# Nanobody substitutions against a Fibrobacter SpoVG family protein

The target is a SpoVG family protein from Fibrobacter, possibly a single domain of it. The site combines a helical face with neighboring strands and loops.

Target sequence: MMDGIPLSVSVKPVRTMGDVLGFATADVGGIVRLRSIRVRQTPTGRIYAEFPHVPGGRNGDYYHALDSRFAFRLDRACAAAYRQAIAEEAERKNYTEQP

Starting nanobody (VHH): QVKLQESGGGLVQPGESLTLSCAVSVRGLPVLLLGWYRQAPGKQREMVASIWIEGHEDYLDSVKGRFTVSRDNTKNTVKLQMNSLKPEDTAIYYCNAIILVGRRFKRYWGQGTQVTVSS

Computed backbone of the complex, before any changes:
């Protein structure tokens, strides 16, 4: 496992059916915050981070990872943060659904 | 109406195998997580294994390599294959699910099925 630059990710899940699962914010090294990252799934279900694109024009990223190991690490962190966000909400609501 | 129905528990000898199964009665709702918790007398309930809709699996360390979780997303069923059972695996096993209901992620539990491993 790569023990490089600290990476902290939070995900706000979307509540619709589709291939966009949520939006992520990533703090990199405690010095850069990346916003508007889409957390998406492939048709096979794999979860990945999609960097924000220039609207209405060429498909270009406003920013992206240059290091493939970091990009993979970000994908995994987004997937884990998504799952954690769902689980945390489910834990808070369970007592209201049980008489 | 969400209902979780467990089956497959029982009494076995150490080293034997059991398969637990759970069906989730829900139509048209995303079942994000399916899994198994267990509780032995006098102990806290603990996660044993779970499987997310995209296939990510999590296991309790003490069951890794012996237990395998799987799900059928078409039928919304989850199975737990328990091999090389030990007396310390004795517990009530509870199916659980996280489902998106009314735009909220909600956790649901089954009634439990007893697994007893004794010589």
């Amino acid at each position: 496992m790569m023990d490089g630059i600290p990476l902290s990710v939070s995900v706000k899940p979307v509540r619709t059916m589709g291939d966009v699962l949520g939006f992520a914010t990533a703090d990199v090294g405690g010095i850069v915050r990346l916003r508007s990252i889409r957390v998406r799934q492939t048709p096979t279900g794999r979860i990945y981070a999609e960097f924000p694109h220039v609207p209405g024009g060429r498909n270009g990223d406003y920013y992206h990872a240059l290091d493939s190991r970091f990009a993979f690490r970000l994908d995994r962190a987004c997937a884990a943060a998504y799952r954690q966000a769902i689980a945390e909400e489910a834990e808070r609501k369970n007592y209201t659904e049980q008489p | 109406q969400v209902k979780l129905q467990e089956s497959g528990g029982g009494l076995v000898q150490p080293g034997e195998s059991l398969t637990l199964s759970c069906a989730v009665s829900v139509r048209g709702l995303p079942v994000l997580l399916l899994g198994w918790y267990r509780q032995a007398p006098g102990k806290q309930r603990e996660m044993v294994a779970s499987i997310w809709i995209e296939g990510h699996e999590d296991y309790l360390d003490s069951v890794k390599g012996r237990f395998t979780v799987s799900r059928d997303n078409t039928k919304n069923t989850v199975k737990l294959q328990m091999n090389s059972l030990k007396p310390e695996d004795t517990a009530i096993y509870y199916c659980n699910a996280i489902i998106l209901v009314g735009r909220r992620f909600k956790r649901y539990w089954g009634q439990g099925t007893q697994v007893t491993v004794s010589s």

All structures and outcomes here are computed, not measured. Numbering runs sequentially along each chain and follows no antibody scheme. Substitutions are always in the nanobody, and target residues are identified as such.

In the starting model, CDR1 rests Pro30 on target Met17 and Leu32 on target Ile86. CDR2 gathers Trp52, Glu54 and His56 around target Arg83. CDR3 lays Ile98 against the helical face, sets Phe105 between that face and the stretch around target Arg15, and makes polar contacts through Arg103 and Arg107. Each variant is compared with the reference, the best design so far, beginning with this one.

1. I98T and F105Y both change CDR3. Ile98 lies against target Ala87 and Ala90, while Phe105 contacts target Pro13, Arg15, Ile86 and Glu89, with a backbone hydrogen bond to the last. The variant ranks far lower and cannot be placed reliably on the target. Each substitution brings a hydroxyl to a largely nonpolar contact, which may be costly, but their effects cannot be separated.

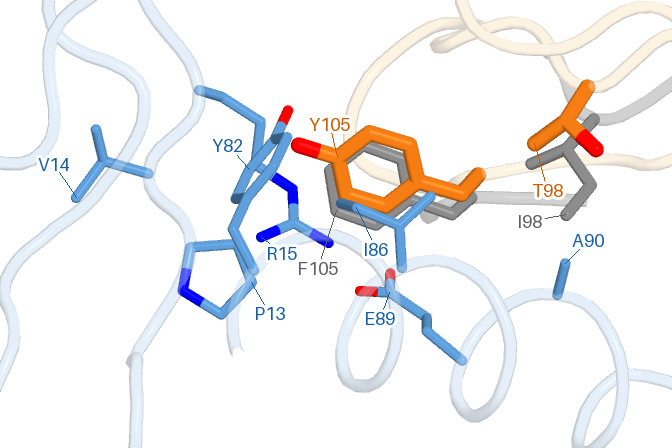
F105Y and I98T, with old side chains in gray, new ones in orange and target residues, including Pro13, Arg15, Ile86 and Ala90, in blue. These views use one predicted model apiece and draw its polar contacts as dashes; the discussion ignores those that don't recur across predictions.

2. F105H replaces the phenyl ring between target Pro13 and Ile86, and R107I replaces the arginine that forms a salt bridge with target Glu91. This pair ranks far below the reference. No dependable pose emerges, so any explanation rests on the old contacts: a smaller, more polar ring, the removal of a charge pair, or both could be responsible.

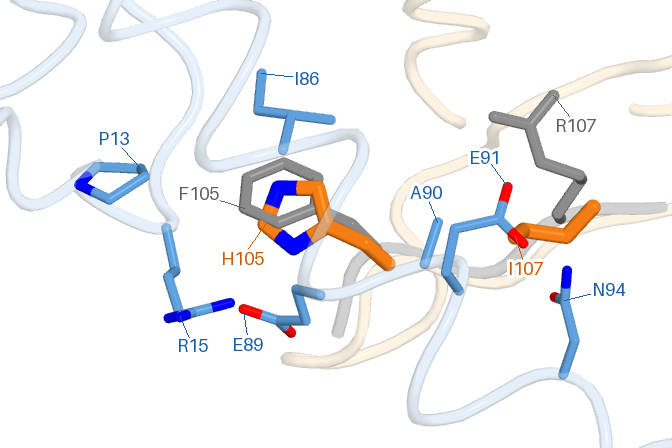
F105H and R107I, with the variant laid onto the earlier design's pose, near target Pro13, Ile86, Glu89 and Glu91.

3. G28N in CDR1 and I53L in CDR2 alter residues that have no consistent contact with the target. The variant ranks higher and becomes the reference. Neither new residue makes a steady contact, and Glu54 loses its packing against target Gly45, so the contacts do not explain the gain. Both substitutions are carried forward.

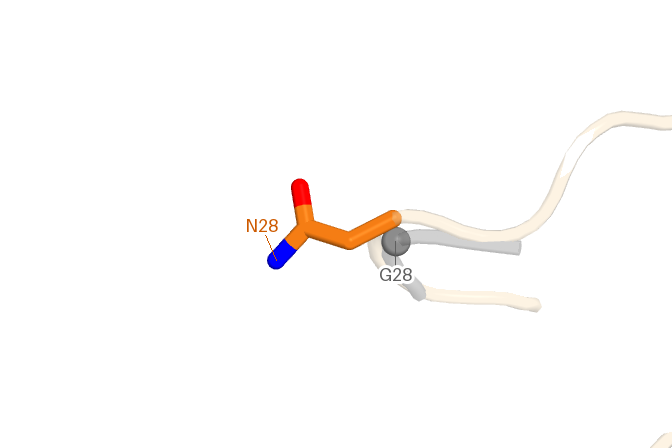
G28N, with no target residue close enough to be drawn.

4. P30I changes a CDR1 proline that touches target Met17 in the starting model but has no steady partner in the present reference. The ranking is essentially unchanged, and proline stays. Ile30 does lean on target Met17, which suggests that this hydrophobic contact adds little, or that it only offsets the loss of proline's rigidity.

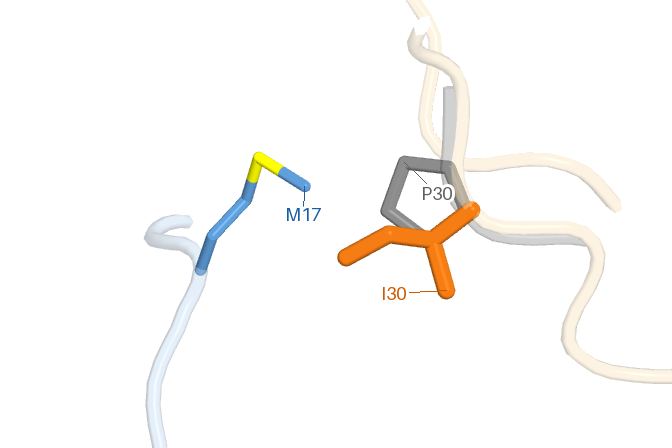
P30I beside target Met17.

5. L100I alters a leucine that, in the reference, rests on target Arg15, and F105W enlarges the ring on the neighboring patch. The variant ranks lower. Trp105 keeps the old packing partners and adds target Val14, but loses the backbone hydrogen bond to target Glu89. Ile100 makes no steady contact, Leu32 leaves target Ile86 and Ile98 leaves target Ala87, although His56 gains a hydrogen bond to target Arg83. The larger ring may displace its neighbors, and L100I may share the cost.

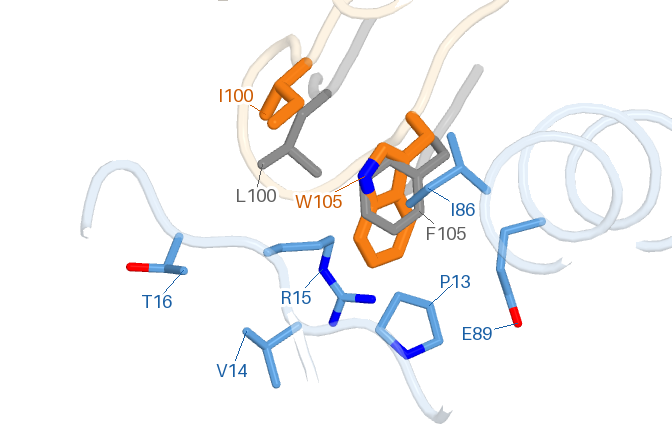
F105W and L100I with target Pro13, Val14, Arg15, Ile86 and Glu89.

6. E54D shortens by one methylene the acidic side chain that lies against target Ile47 and pairs with target Arg83. It ranks higher and joins the reference. Asp54 preserves both interactions. Around it, Leu32 now reaches target Tyr82, Trp52 reaches target Ala87 in place of Ile98, and Leu53 meets target Gln41. The shorter side chain probably lets CDR2 settle more snugly while keeping the salt bridge.

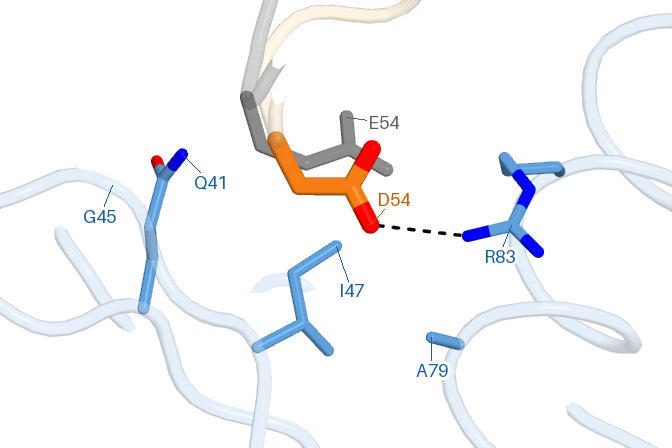
E54D among target Gln41, Gly45, Ile47, Ala79 and Arg83.

7. L53G removes the side chain touching target Gln41, and D54E restores glutamate beside target Ile47 and Arg83. Together they rank lower. The salt bridge survives, but Gly53 has no steady partner, Leu32 loses target Tyr82, and target Ala87 passes from Trp52 back to Ile98. This reverses the rearrangement seen with E54D, so the longer acid may explain much of the drop, leaving the cost of glycine uncertain.

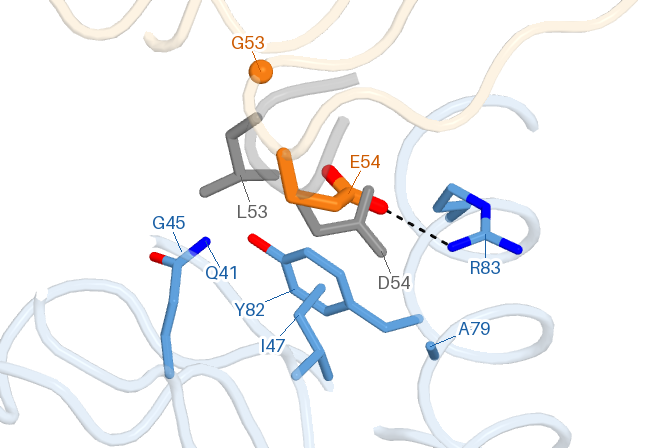
D54E and L53G near target Gln41, Ile47, Tyr82 and Arg83.

8. F105N puts a small amide in place of the ring that spans target Pro13, Arg15, Ile86 and Glu89. On its own, this substitution ranks far lower. Asn105 keeps the helical contacts and the backbone hydrogen bond but no longer reaches target Pro13 or Arg15. Leu100 also loses target Arg15, and Leu32 loses target Tyr82. The hydrogen bond is apparently insufficient without a nonpolar ring bridging the two sides of the patch.

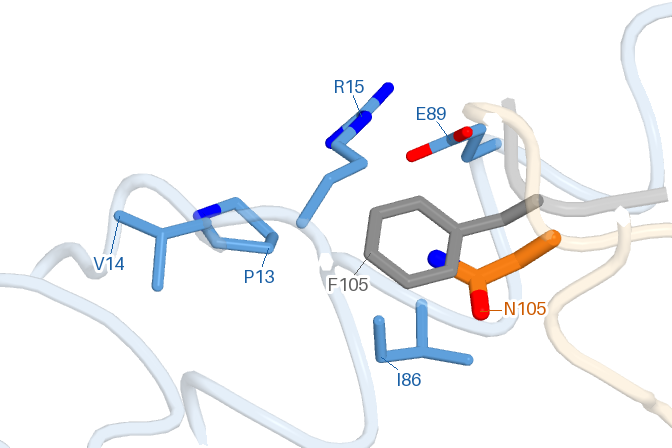
F105N with target Pro13, Val14, Arg15, Ile86 and Glu89.

9. W52F reduces the aromatic group covering target Arg83, Ile86 and Ala87, while R104S replaces an arginine that only grazes target Arg15 and Glu89. The result ranks below the reference. Phe52 trades target Ala87 for Tyr82, and Ser104 has no steady contact. His56 gains a hydrogen bond to target Arg83, but Leu53 leaves target Gln41 and Phe105 loses its backbone hydrogen bond. Since Arg104 is peripheral, the smaller ring is the likelier cause, though this pair does not isolate it.

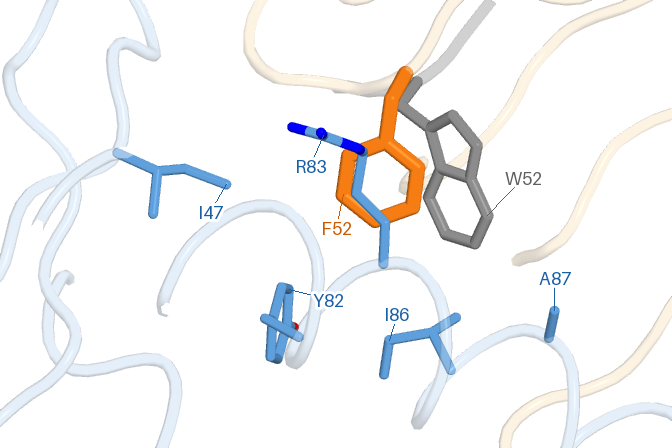
W52F near target Ile47, Tyr82, Arg83, Ile86 and Ala87.

10. H56E introduces an acid where histidine lies against target Arg83, and F105L puts an aliphatic side chain where the ring meets target Pro13, Arg15, Ile86 and Glu89. The variant ranks much lower, with no trustworthy pose. Any attraction between Glu56 and the target arginine fails to rescue it. Leucine may lack the reach and flat face of phenylalanine, and a second acid near Asp54 could also be unfavorable.

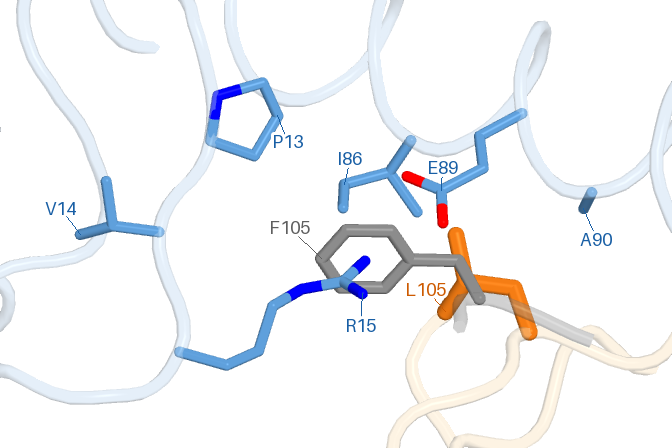
F105L with target Pro13, Arg15, Ile86, Glu89 and Ala90.

11. L100Y and F105Y place tyrosines at two positions that contact target Arg15, the second also reaching target Pro13 and the helical face. The ranking falls sharply. Tyr100 still meets target Arg15, but Tyr105 loses target Pro13 and the backbone hydrogen bond to target Glu89. Farther away, Pro30, Leu32 and Leu53 lose target Met17, Tyr82 and Gln41, respectively. Both variants carrying Tyr105 fare badly, suggesting that its hydroxyl fits poorly, although neither tests it alone.

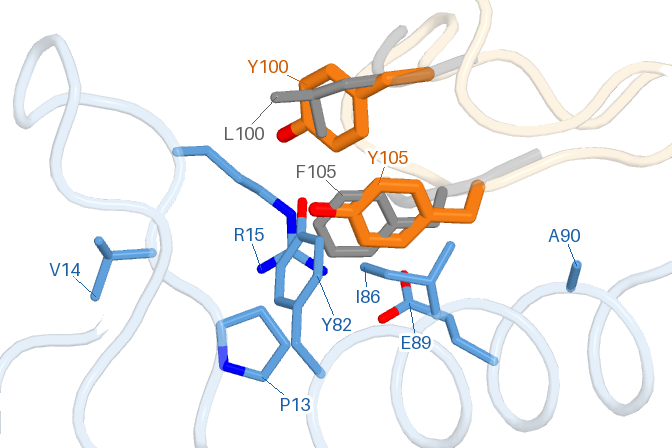
F105Y and L100Y near target Pro13, Arg15, Tyr82, Ile86 and Glu89.

12. L32P changes the CDR1 leucine lying on target Tyr82 and Ile86, and D58N neutralizes a CDR2 residue with no steady target contact. This variant ranks higher, and both substitutions enter the reference. Pro32 keeps only target Ile86, and Asn58 remains without a partner. Leu53 exchanges its packing on target Gln41 for a backbone hydrogen bond to that residue and gains target Ile47. A compact, rigid proline may help CDR2 seat against the strands, though removing the charge at 58 could also contribute.

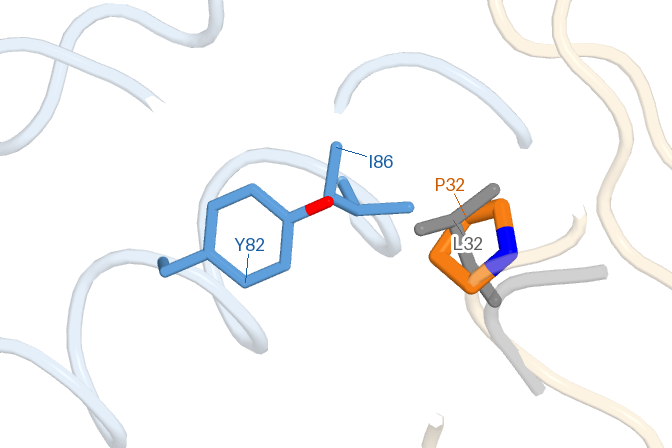
L32P beside target Tyr82 and Ile86.

13. L53V shortens a leucine that now nestles among target Leu21, Ile47 and Tyr82 and makes the backbone hydrogen bond to target Gln41. L100I accompanies it, at the contact with target Arg15. The pair ranks far lower. Val53 only brushes target Gln41 and Gly45, whereas Ile100 keeps its partner. Phe105 loses its backbone hydrogen bond, and Arg104 comes near the like charge of target Lys93. Valine seems too short for the hydrophobic cluster, but L100I also appears in an earlier lower-ranking variant and may add to the loss.

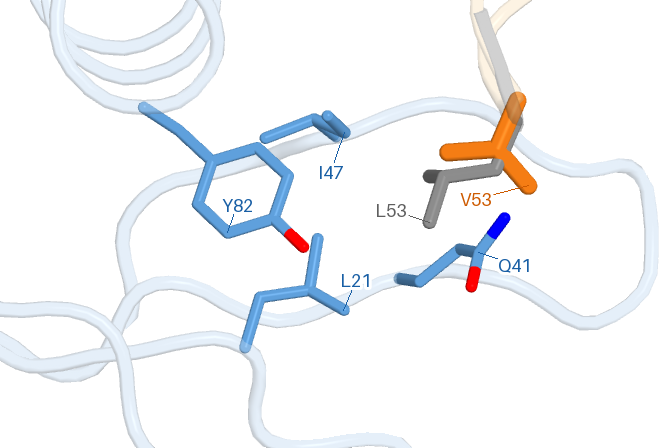
L53V among target Leu21, Gln41, Ile47 and Tyr82.

14. W52I exchanges the indole lying across target Arg83, Ile86 and Ala87 for a branched aliphatic group. It ranks far below the reference, and its position on the target is too uncertain to assign contacts. Hydrophobicity alone appears inadequate here. Taken with the variant containing Phe52, the result suggests that this stretch of helix favors a broad aromatic surface.

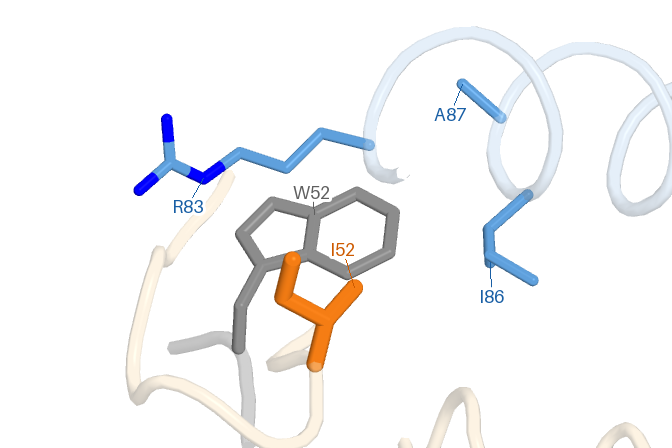
W52I with target Arg83, Ile86 and Ala87.

15. R104K swaps one basic residue for another at a position that only skims target Arg15 and Glu89. The variant ranks about level with the reference, which keeps arginine. Lys104 makes the same marginal contacts. With the charge preserved and so little packing involved, the guanidinium group probably has no special role.

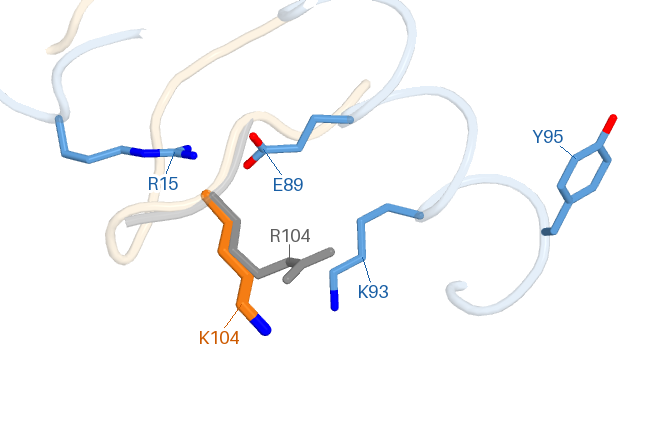
R104K near target Arg15, Glu89, Lys93 and Tyr95.

16. P32S replaces the proline resting on target Ile86 with a small, polar and more flexible residue. The variant ranks much lower. Ser32 scarcely reaches that isoleucine, and Ile98 shifts from it to target Ala87. Leu53 loses both target Ile47 and its backbone hydrogen bond to target Gln41. These changes in other loops suggest that Pro32 helps position the wider interface.

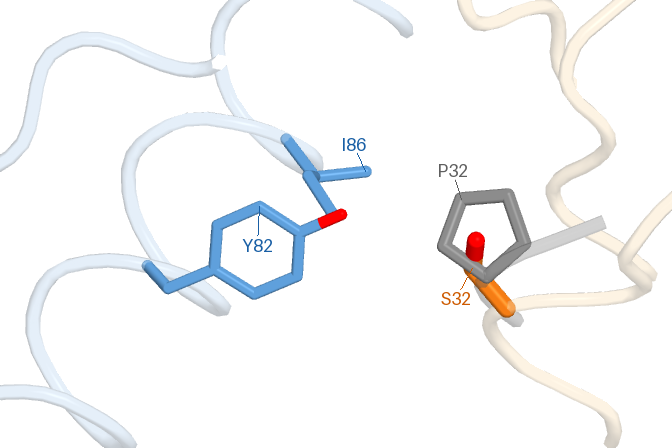
P32S beside target Tyr82 and Ile86.

17. P32Y places a large aromatic residue at the same contact with target Ile86. This too ranks far lower. Tyr32 keeps the contact, yet Leu53 again loses target Ile47 and the hydrogen bond to target Gln41, and Ile98 loses target Ile86. Leucine, serine and tyrosine at 32 all lack that arrangement of Leu53, so proline's compact shape or backbone constraint probably matters more than simply touching the target.

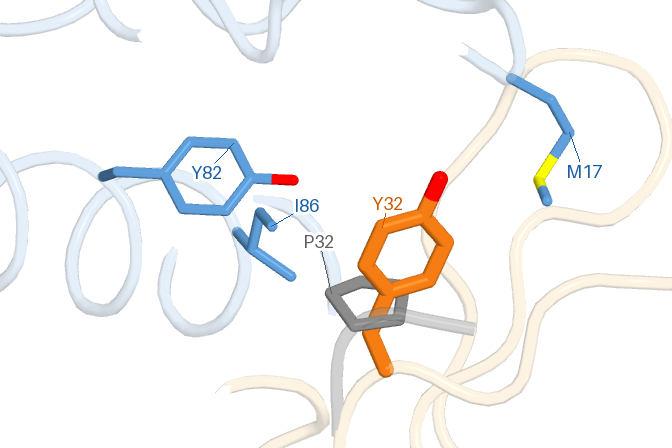
P32Y with target Met17, Tyr82 and Ile86.

18. I98V trims the side chain contacting target Ile86 and Ala90, and Y108K changes a CDR3 residue with no steady target partner. The combination ranks lower. Val98 retains only target Ala90, and Lys108 finds no partner. Phe105 loses target Pro13, Leu53 loses its hydrogen bond to target Gln41 while gaining target Gly45, Asn28 replaces Pro30 against target Met17, and Arg104 approaches the like charge of target Arg92. Reduced packing at 98 may let the nanobody shift, although an indirect effect of Lys108 cannot be excluded.

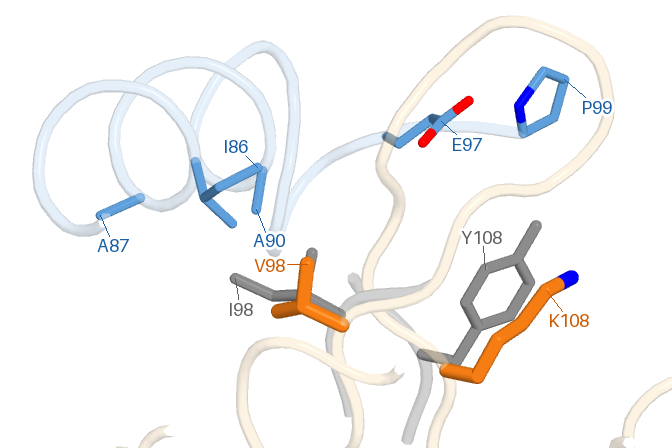
I98V and Y108K near target Ile86, Ala87, Ala90, Glu97 and Pro99.

The best design overall is variant 12, which carries G28N, L32P, I53L, E54D and D58N. It ranks far higher than the starting nanobody, and its interface is predicted with confidence.

Final sequence: QVKLQESGGGLVQPGESLTLSCAVSVRNLPVPLLGWYRQAPGKQREMVASIWLDGHENYLDSVKGRFTVSRDNTKNTVKLQMNSLKPEDTAIYYCNAIILVGRRFKRYWGQGTQVTVSS

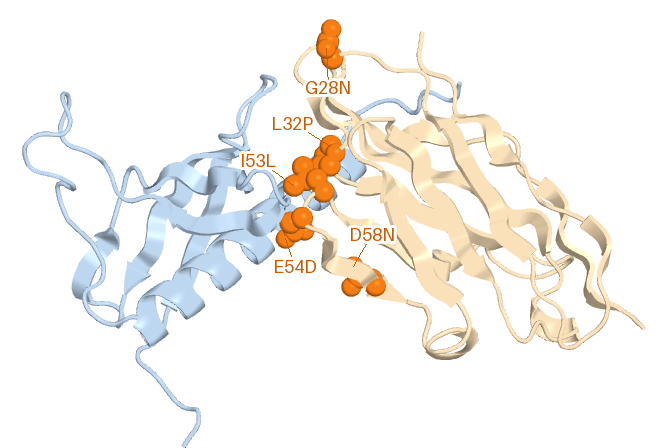
The whole final complex, with the target in pale blue, the nanobody in pale orange and the side chains that differ from the start as orange spheres.

The predictions favor a binder that surrounds target Ile86 with closely fitted nonpolar side chains: a compact proline at 32, a broad tryptophan at 52, isoleucine at 98 and phenylalanine at 105, whose ring also reaches target Pro13 and Arg15. In CDR2 they favor Leu53 against target Leu21, Ile47 and Tyr82, with a backbone hydrogen bond to target Gln41, and the short acid Asp54 paired with target Arg83. Single substitutions support the choices at 32, 52, 54 and 105, while those at 53 and 98 rest on paired changes.

Around this core, the final model places His56 on target Arg83, Leu100 and Arg103 at target Arg15, and Lys106 and Arg107 in salt bridges with target Glu97 and Glu91, respectively, though none is tested alone. Isoleucine at 30 and lysine at 104 are tolerated. The predictions argue against shrinking 52, lengthening the acid at 54, putting serine or tyrosine at 32 and, less certainly, shortening 53 or 98. Most consistently they disfavor replacing Phe105, since every variant that does so ranks lower, even with another aromatic ring.